# Fitting a minibinder to the helices of a dehydratase

Let's begin with the surface our binder covers. It is mostly helical, with a patch of proline, alanine and leucine, a nearby methionine, and charged side chains around them. It belongs to our target, a putative pterin-4-alpha-carbinolamine dehydratase from Saccharolobus islandicus.

Here is the target: MSGISSKGLEELKNNGWLILEDGKKIKKEFKFKDFKQSIDFLKDIQPSADALDHHPDVCIYYNRVIVELTTHDMGGLTDLDYKLAIKIDELYKMKTSNL

And here is the starting minibinder, 88 residues long: SYREDLIKVLEELLKEVKKLGDTSPVKAFIYTLEELIENLKKRNFKDAIGFANSAIAIVDIVEEEHGVDYSEFMEKIKELMKKILAEQ

Modelled complex:
């Protein structure tokens, strides 16, 4: 398991991820039209998290979903945090663009 | 129907994926494909869209892990899903 690269971290920042805890955690808020879409978004994330065997911390506030990522065992960000963050951004784009 | 055509494509892909090793990416992809098929059979297209998006997000992880290329399957899936949604 590799630590997150500088290029990867910059990409996440450009995508709107906040870098917290002195570079050890990332966080992003996703906004929807209603609570059902928030729940559906979390359901969309589950298979990608399971595929990577890496899972986010998530809070839902009605139509807002706040996702936090870190690798607890490593005490900071790894390439798994990057990979999952990219999948989450992709899923949000697909959901808000509609197929 | 496009729905029946898509189910057939998905069943063919699922058969190929089940030949791969029992890894986390493969298990997640199988789950996603199976749920997509089930929701298409139920005509629950809102949930089907979600599982289709999840399959699209996962497929490259499976492809990289096992050295397979499912791009033709995925293009058919995307095309047929668009046609189904256009009928709604």
């Amino acid at each position: 398991m590799s630590g997150i690269s500088s290029k990867g971290l910059e990409e996440l920042k450009n995508n709107g991820w906040l870098i917290l805890e002195d570079g050890k955690k990332i966080k992003k808020e996703f906004k929807f039209k209603d609570f059902k879409q928030s729940i559906d978004f979390l359901k969309d994330i589950q298979p990608s998290a399971d595929a990577l065997d890496h899972h986010p911390d998530v809070c839902i506030y009605y139509n807002r979903v706040i996702v936090e990522l870190t690798t607890h065992d490593m005490g900071g960000l790894t390439d798994l945090d990057y990979k999952l963050a990219i999948k989450i951004d992709e899923l949000y784009k697909m959901k808000t663009s509609n197929l | 129907s496009y729905r029946e055509d898509l189910i057939k494509v998905l069943e063919e892909l699922l058969k190929e994926v089940k030949k791969l090793g029992d890894t986390s990416p493969v298990k997640a992809f199988i789950y996603t494909l199976e749920e997509l098929i089930e929701n298409l059979k139920k005509r629950n297209f809102k949930d089907a869209i979600g599982f289709a998006n999840s399959a699209i997000a996962i497929v490259d992880i499976v492809e990289e892990e096992h050295g397979v290329d499912y791009s033709e399957f995925m293009e058919k899936i995307k095309e047929l899903m668009k046609k189904i949604l256009a009928e709604q």

The binder meets this surface mainly through its second and third helices. All structures and outcomes here are inferred from computer predictions, not measured. We compare each trial with the best design so far, which I call the reference.

## Trial 1: M81I

We start in the binder's fourth helix, where M81 rests against the target's last residue, L99. M81I, when placed in the reference, leaves predicted binding about where it was. Isoleucine makes no lasting contact, which suggests that this one is worth little. We keep methionine.

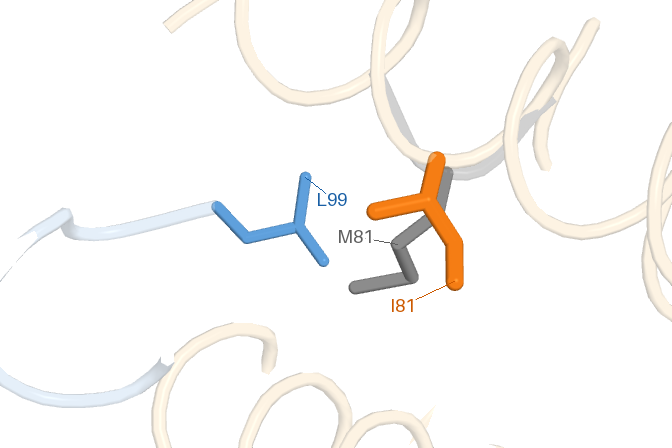
M81I beside target L99, with the old side chain in gray, the new one in orange and the target in blue. In every panel, a dashed line is a polar contact in that particular model; the description keeps to bonds found in a majority of the models.

## Trial 2: I61R

The binder's I61, in the third helix, lies against target L52 and K87. In this binder, I61R sharply reduces predicted binding. No reliable bound arrangement emerges, so we can only infer why: a long, positive side chain probably sits badly between a leucine and a lysine. Isoleucine stays.

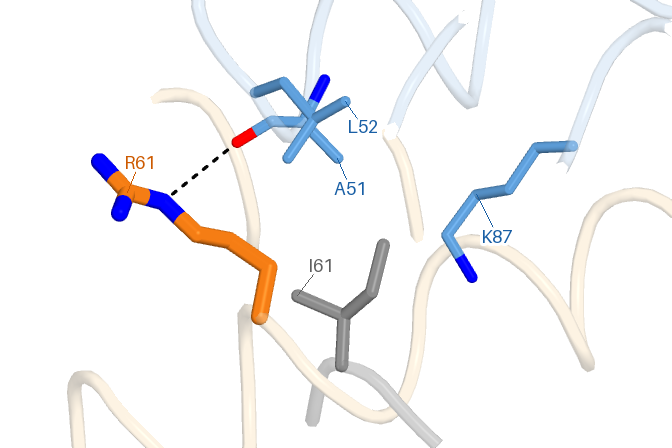
I61R with target A51, L52 and K87.

## Trial 3: S24K and I58V

The binder's S24, in the second helix, skims target D50, A51 and D53, while its I58, in the third, presses against target P47, S48 and A51. Now, when it comes to S24K with I58V, predicted binding gets better.

K24 forms a salt bridge with target D53, and the smaller V58 keeps target P47 and S48 but releases A51. The binder's P25 and I61 now reach that alanine, and its A28 trades target D50 for P47. The charge pair, a closer fit, or both could be responsible. We carry both substitutions into the new reference.

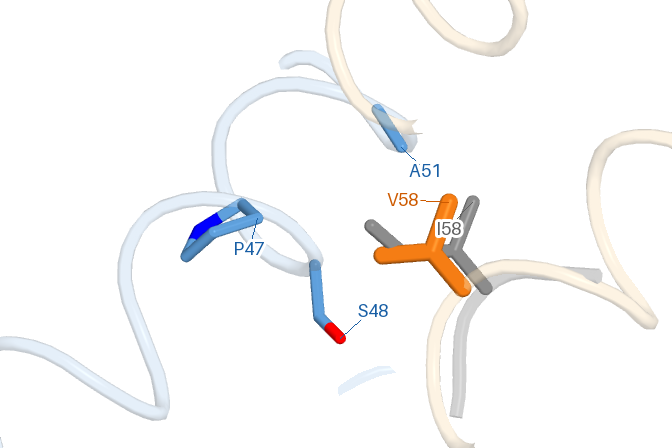
I58V with target P47, S48 and A51.

## Trial 4: K82Y and L85E

In the binder's fourth helix, K82 grazes target L99, and L85 grazes target N98 and L99. With K82Y and L85E, the binder is predicted to bind much as before. Tyrosine leans on L99 as the binder's M81 loses it, and glutamate stays marginal, so we may simply be exchanging minor contacts. Neither is kept.

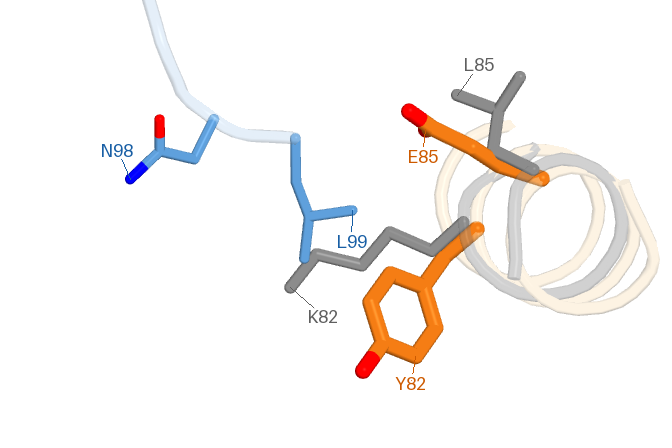
K82Y and L85E near target N98 and L99.

## Trial 5: S54I and I61L

The binder's S54, in the third helix, hydrogen-bonds to the backbone of target D44 and touches P47; its I61 meets target A51, L52 and K87. S54I with I61L is expected to lower affinity greatly.

I54 touches D44 and P47 but cannot make the hydrogen bond. L61 loses target A51, and the binder's T32 loses target P47. The missing bond is a plausible cause, though this pair alone cannot tell us. We keep neither.

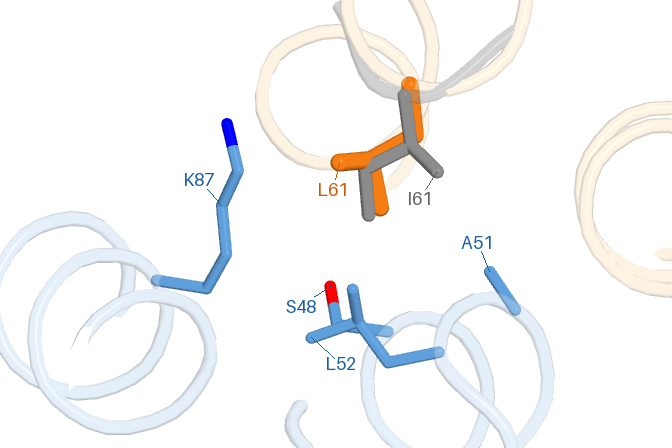
I61L with target S48, A51, L52 and K87.

## Trial 6: A28G

From the second helix, the binder's A28 sets its methyl group against target P47 and A51. Note what A28G does: it greatly weakens predicted affinity. Glycine hardly reaches P47, and the binder's I61 loses A51. Removing the methyl probably leaves a gap and may loosen the helix too, so alanine stays.

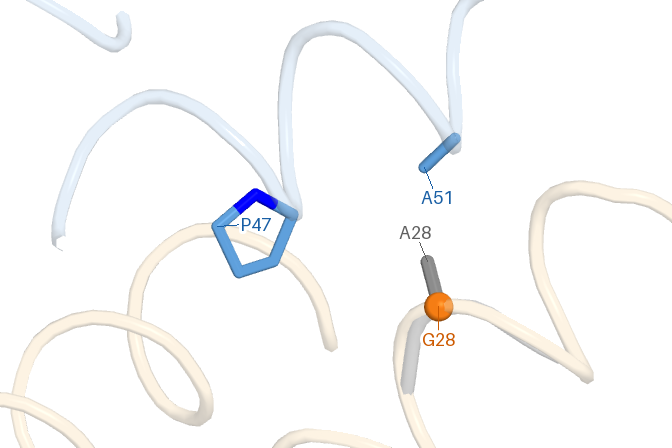
A28G with target P47 and A51.

## Trial 7: L85F

We return to the binder's L85, which only brushes target N98 and L99. Placed in the reference, L85F leaves modelled binding essentially where it was. The ring finds no steady partner, apparently lying too far out on the rim, and we retain leucine.

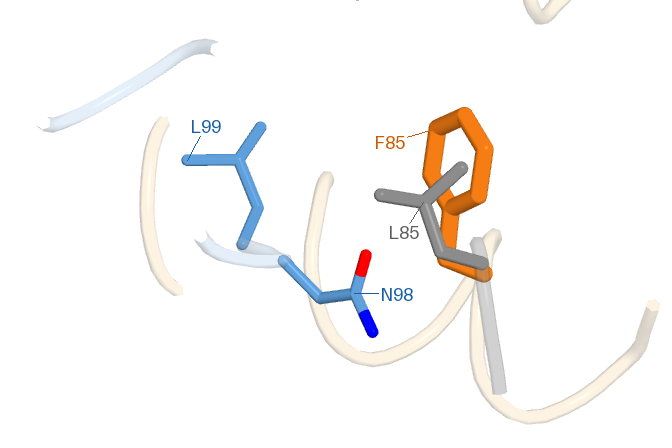
L85F near target N98 and L99.

## Trial 8: K82A

Nearby, the binder's K82 makes glancing contact with target L99. In this binder, K82A does not appreciably alter predicted binding. Alanine has no stable contact with the target, so the lysine seems to contribute little. The reference stands.

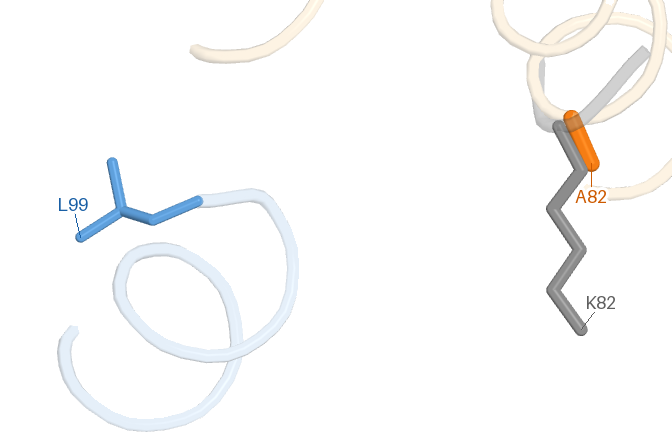
K82A near target L99.

## Trial 9: V58Y and L85Q

The binder's V58 nestles against target P47 and S48, while its L85 skims the target's tail. When it comes to V58Y with L85Q, predicted binding gets much worse. There is no dependable structure of the complex to read. Since position 85 has tolerated other substitutions, I suspect that tyrosine overfills the valine's space. Both are dropped.

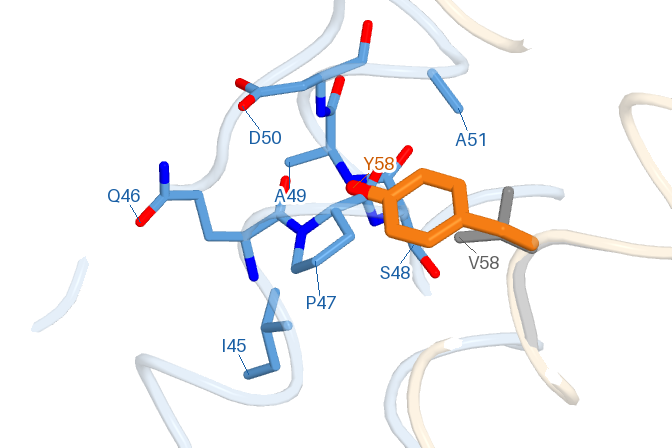
V58Y, laid onto the earlier design's pose, with target residues I45 through A51.

## Trial 10: M81F

Here again is the binder's M81, resting on target L99. Given M81F, the binder is expected to bind about as before. Phenylalanine preserves the contact that isoleucine loses, yet the outcomes are alike, another sign that it matters little. Methionine stays.

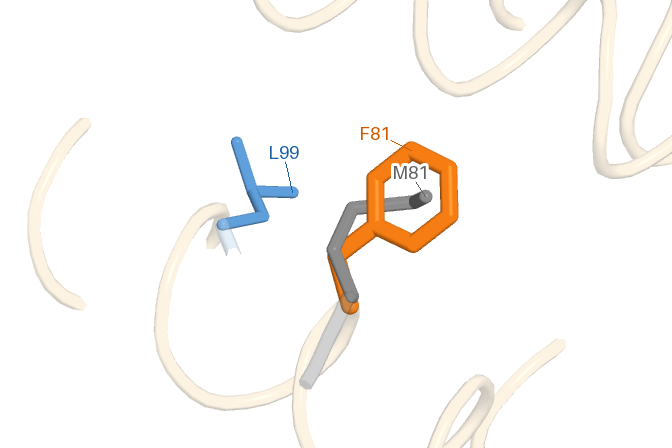
M81F beside target L99.

## Trial 11: A57L

The binder's A57, in the third helix, touches target L91, and its backbone hydrogen-bonds to target K87. A57L is expected to lower affinity.

Leucine keeps the bond and spreads across target K87, E90, L91 and M94. But the binder's V58 loses target S48, and its D47 comes near the like charge of target D40. Extra bulk may shift the whole helix, so a side chain can touch more and still fit less well. We keep alanine.

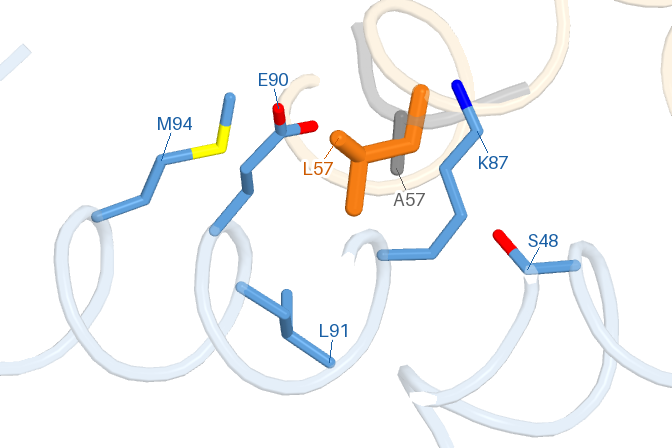
A57L with target S48, K87, E90, L91 and M94.

## Trial 12: N53R

One turn away, the binder's N53 lies against target M94. Note the effect of N53R: it improves predicted affinity. Arginine keeps M94, adds target K95, and forms a salt bridge with target D44. Reaching that acid seems to outweigh having the positive K95 nearby. This becomes our reference.

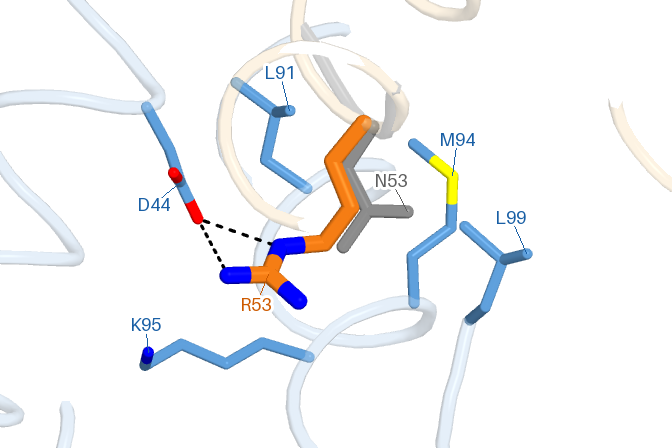
N53R with target D44, L91, M94, K95 and L99.

## Trial 13: A57V and D60L

The binder's A57 meets target L91 and bonds through its backbone to target K87, which also forms a salt bridge with the binder's D60. A57V and D60L, placed in the reference, shift predicted binding unfavorably.

Valine touches K87 and L91, but the hydrogen bond is gone, and L60 scarcely reaches the lysine. Depriving K87 of its polar partners is a likely cost, though we cannot divide it between the substitutions. Neither goes forward.

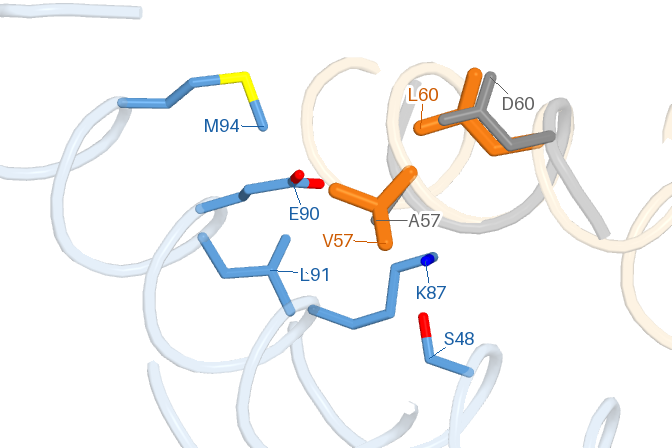
A57V and D60L with target S48, K87, E90, L91 and M94.

## Trial 14: A52L and I61L

In the third helix, the binder's A52 just brushes target L99, and its I61 contacts target A51, L52 and K87. In this binder, A52L with I61L does not noticeably alter predicted binding.

The new leucine at 52 remains peripheral, and L61 again loses target A51. The binder's R53 gains a hydrogen bond to the backbone of target L99, while its M81 and K82 let go of that residue. Leucine at 61 seems tolerable, although compensation is possible. The reference is unchanged.

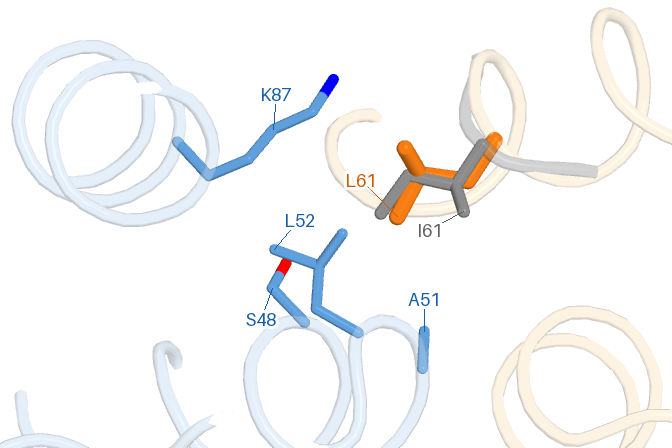
I61L among target S48, A51, L52 and K87.

## Trial 15: P25Q and A28L

In the second helix, the binder's P25 sits on target A51, and its A28 on target P47 and A51. Now, with P25Q and A28L, modelled binding gets much worse.

Q25 hydrogen-bonds to the backbone of A51, and L28 meets target D50 and A51. However, the binder's K24 no longer lies against target D53, and its Y31 and T32 leave target P47. One or both larger side chains probably prop the helix away. We discard the pair.

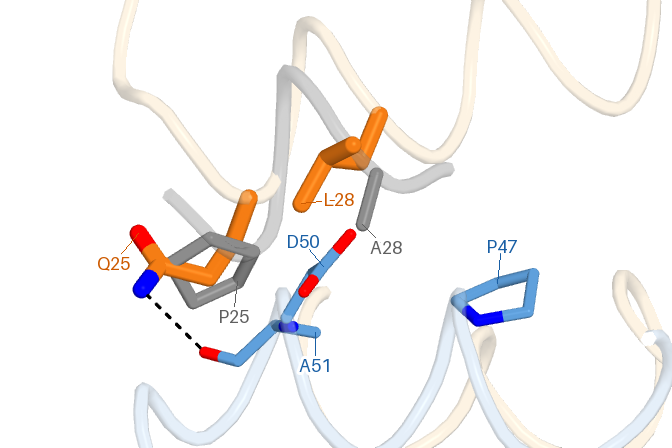
P25Q and A28L with target P47, D50 and A51.

## Trial 16: G50Y and A52F

The binder's G50, in the third helix, only grazes target D44, as its A52 does target L99. With G50Y and A52F, the binder is predicted to bind far less readily.

Tyrosine lies against target K43 and D44 and hydrogen-bonds to the K43 backbone, while F52 finds no steady contact. The binder's A28 loses target P47, and its M81 loses target L99. Tyrosine may act as a wedge, but its effect is not isolated. Neither is kept.

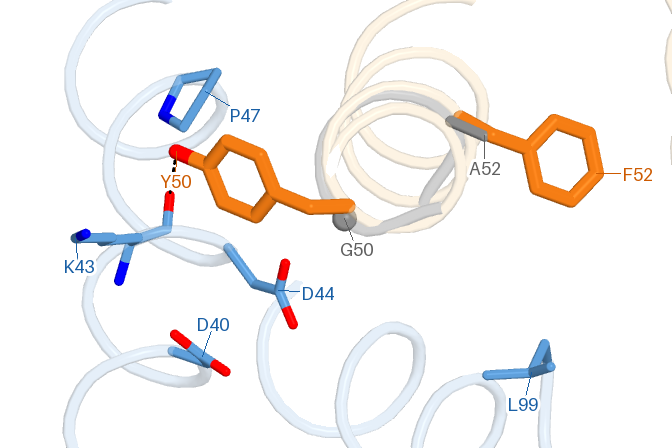
G50Y and A52F with target D40, K43, D44, P47 and L99.

## Trial 17: S54I

Recall the binder's S54, beside target P47 and bonded to the backbone of target D44. S54I on its own is expected to lower affinity greatly.

Isoleucine touches both residues without the hydrogen bond. The binder's R53 loses its salt bridge, and its Y31 and T32 come off P47. New links, from binder R53 to the backbone of target M94 and from binder E64 to target K83, do not make up for this. Serine's small size and hydroxyl probably both matter, which could also explain trial 5. Serine stays.

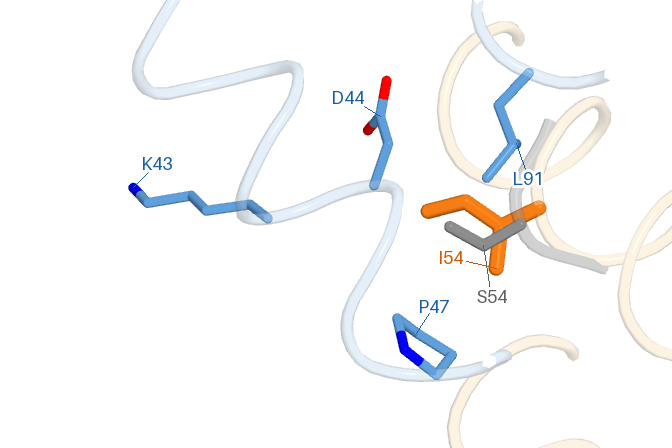
S54I with target K43, D44, P47 and L91.

## Trial 18: P25F

The binder's P25 holds its compact ring against target A51. Note that P25F greatly weakens computed affinity. Phenylalanine still touches A51, but the binder's A28 and Y31 lose target P47, and its K82 loses target L99. As in trial 15, bulk appears to unseat the second helix. We retain proline.

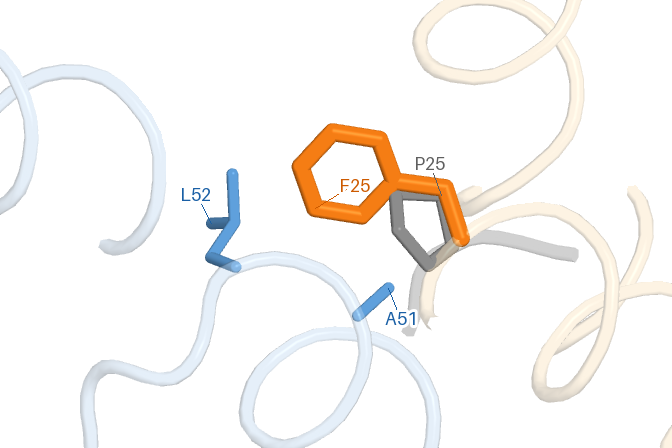
P25F with target A51 and L52.

## Trial 19: P25F and I56V

The binder's P25 rests on target A51, and its I56, in the third helix, on target M94. P25F with I56V, placed in the reference, shifts predicted binding very unfavorably. No trustworthy bound arrangement emerges. P25F alone is already costly, so we learn little about I56V, and neither is kept.

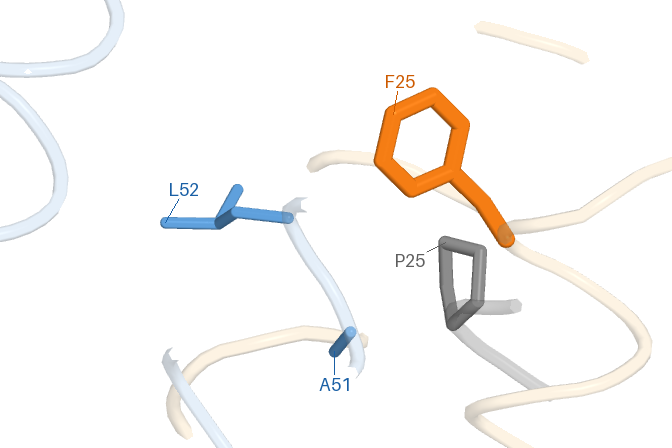
P25F beside target A51 and L52.

## What this target wants from a binder

The best design is the one from trial 12. It carries S24K, N53R and I58V, and it is predicted to bind far better than the start, with a confidently modelled interface.

Here is its sequence: SYREDLIKVLEELLKEVKKLGDTKPVKAFIYTLEELIENLKKRNFKDAIGFARSAIAVVDIVEEEHGVDYSEFMEKIKELMKKILAEQ

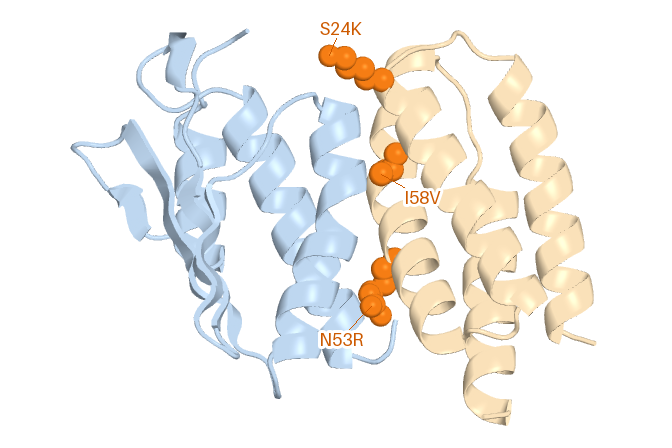
The whole final complex, with the target in pale blue, the binder in pale orange and the side chains that differ from the start as orange spheres.

So what should you take home? The predictions favor a close, compact fit over target P47, S48 and A51. The binder supplies it with proline at 25, alanine at 28 and valine at 58, supported by Y31 and T32. It does best with serine at 54, bonded to the backbone of target D44, and alanine at 57, against target L91. Binder position 61 suits an aliphatic side chain beside target L52, and the binder's I56 covers target M94.

Around that center, the predictions favor complementary charges: binder R53 with target D44, binder K24 with target D53, and binder D60 with target K87. Only the arginine is tested by itself. The binder's positions 81, 82 and 85, near the target's tail, seem to offer little either way.

Finally, the predictions argue against bulk at binder positions 25 and 57, and probably at 28, 50 and 58, where the evidence comes from paired substitutions. They also disfavor glycine at 28, isoleucine at 54 and arginine at 61. They favor keeping the center snug and letting long, charged side chains reach for partners at its edge.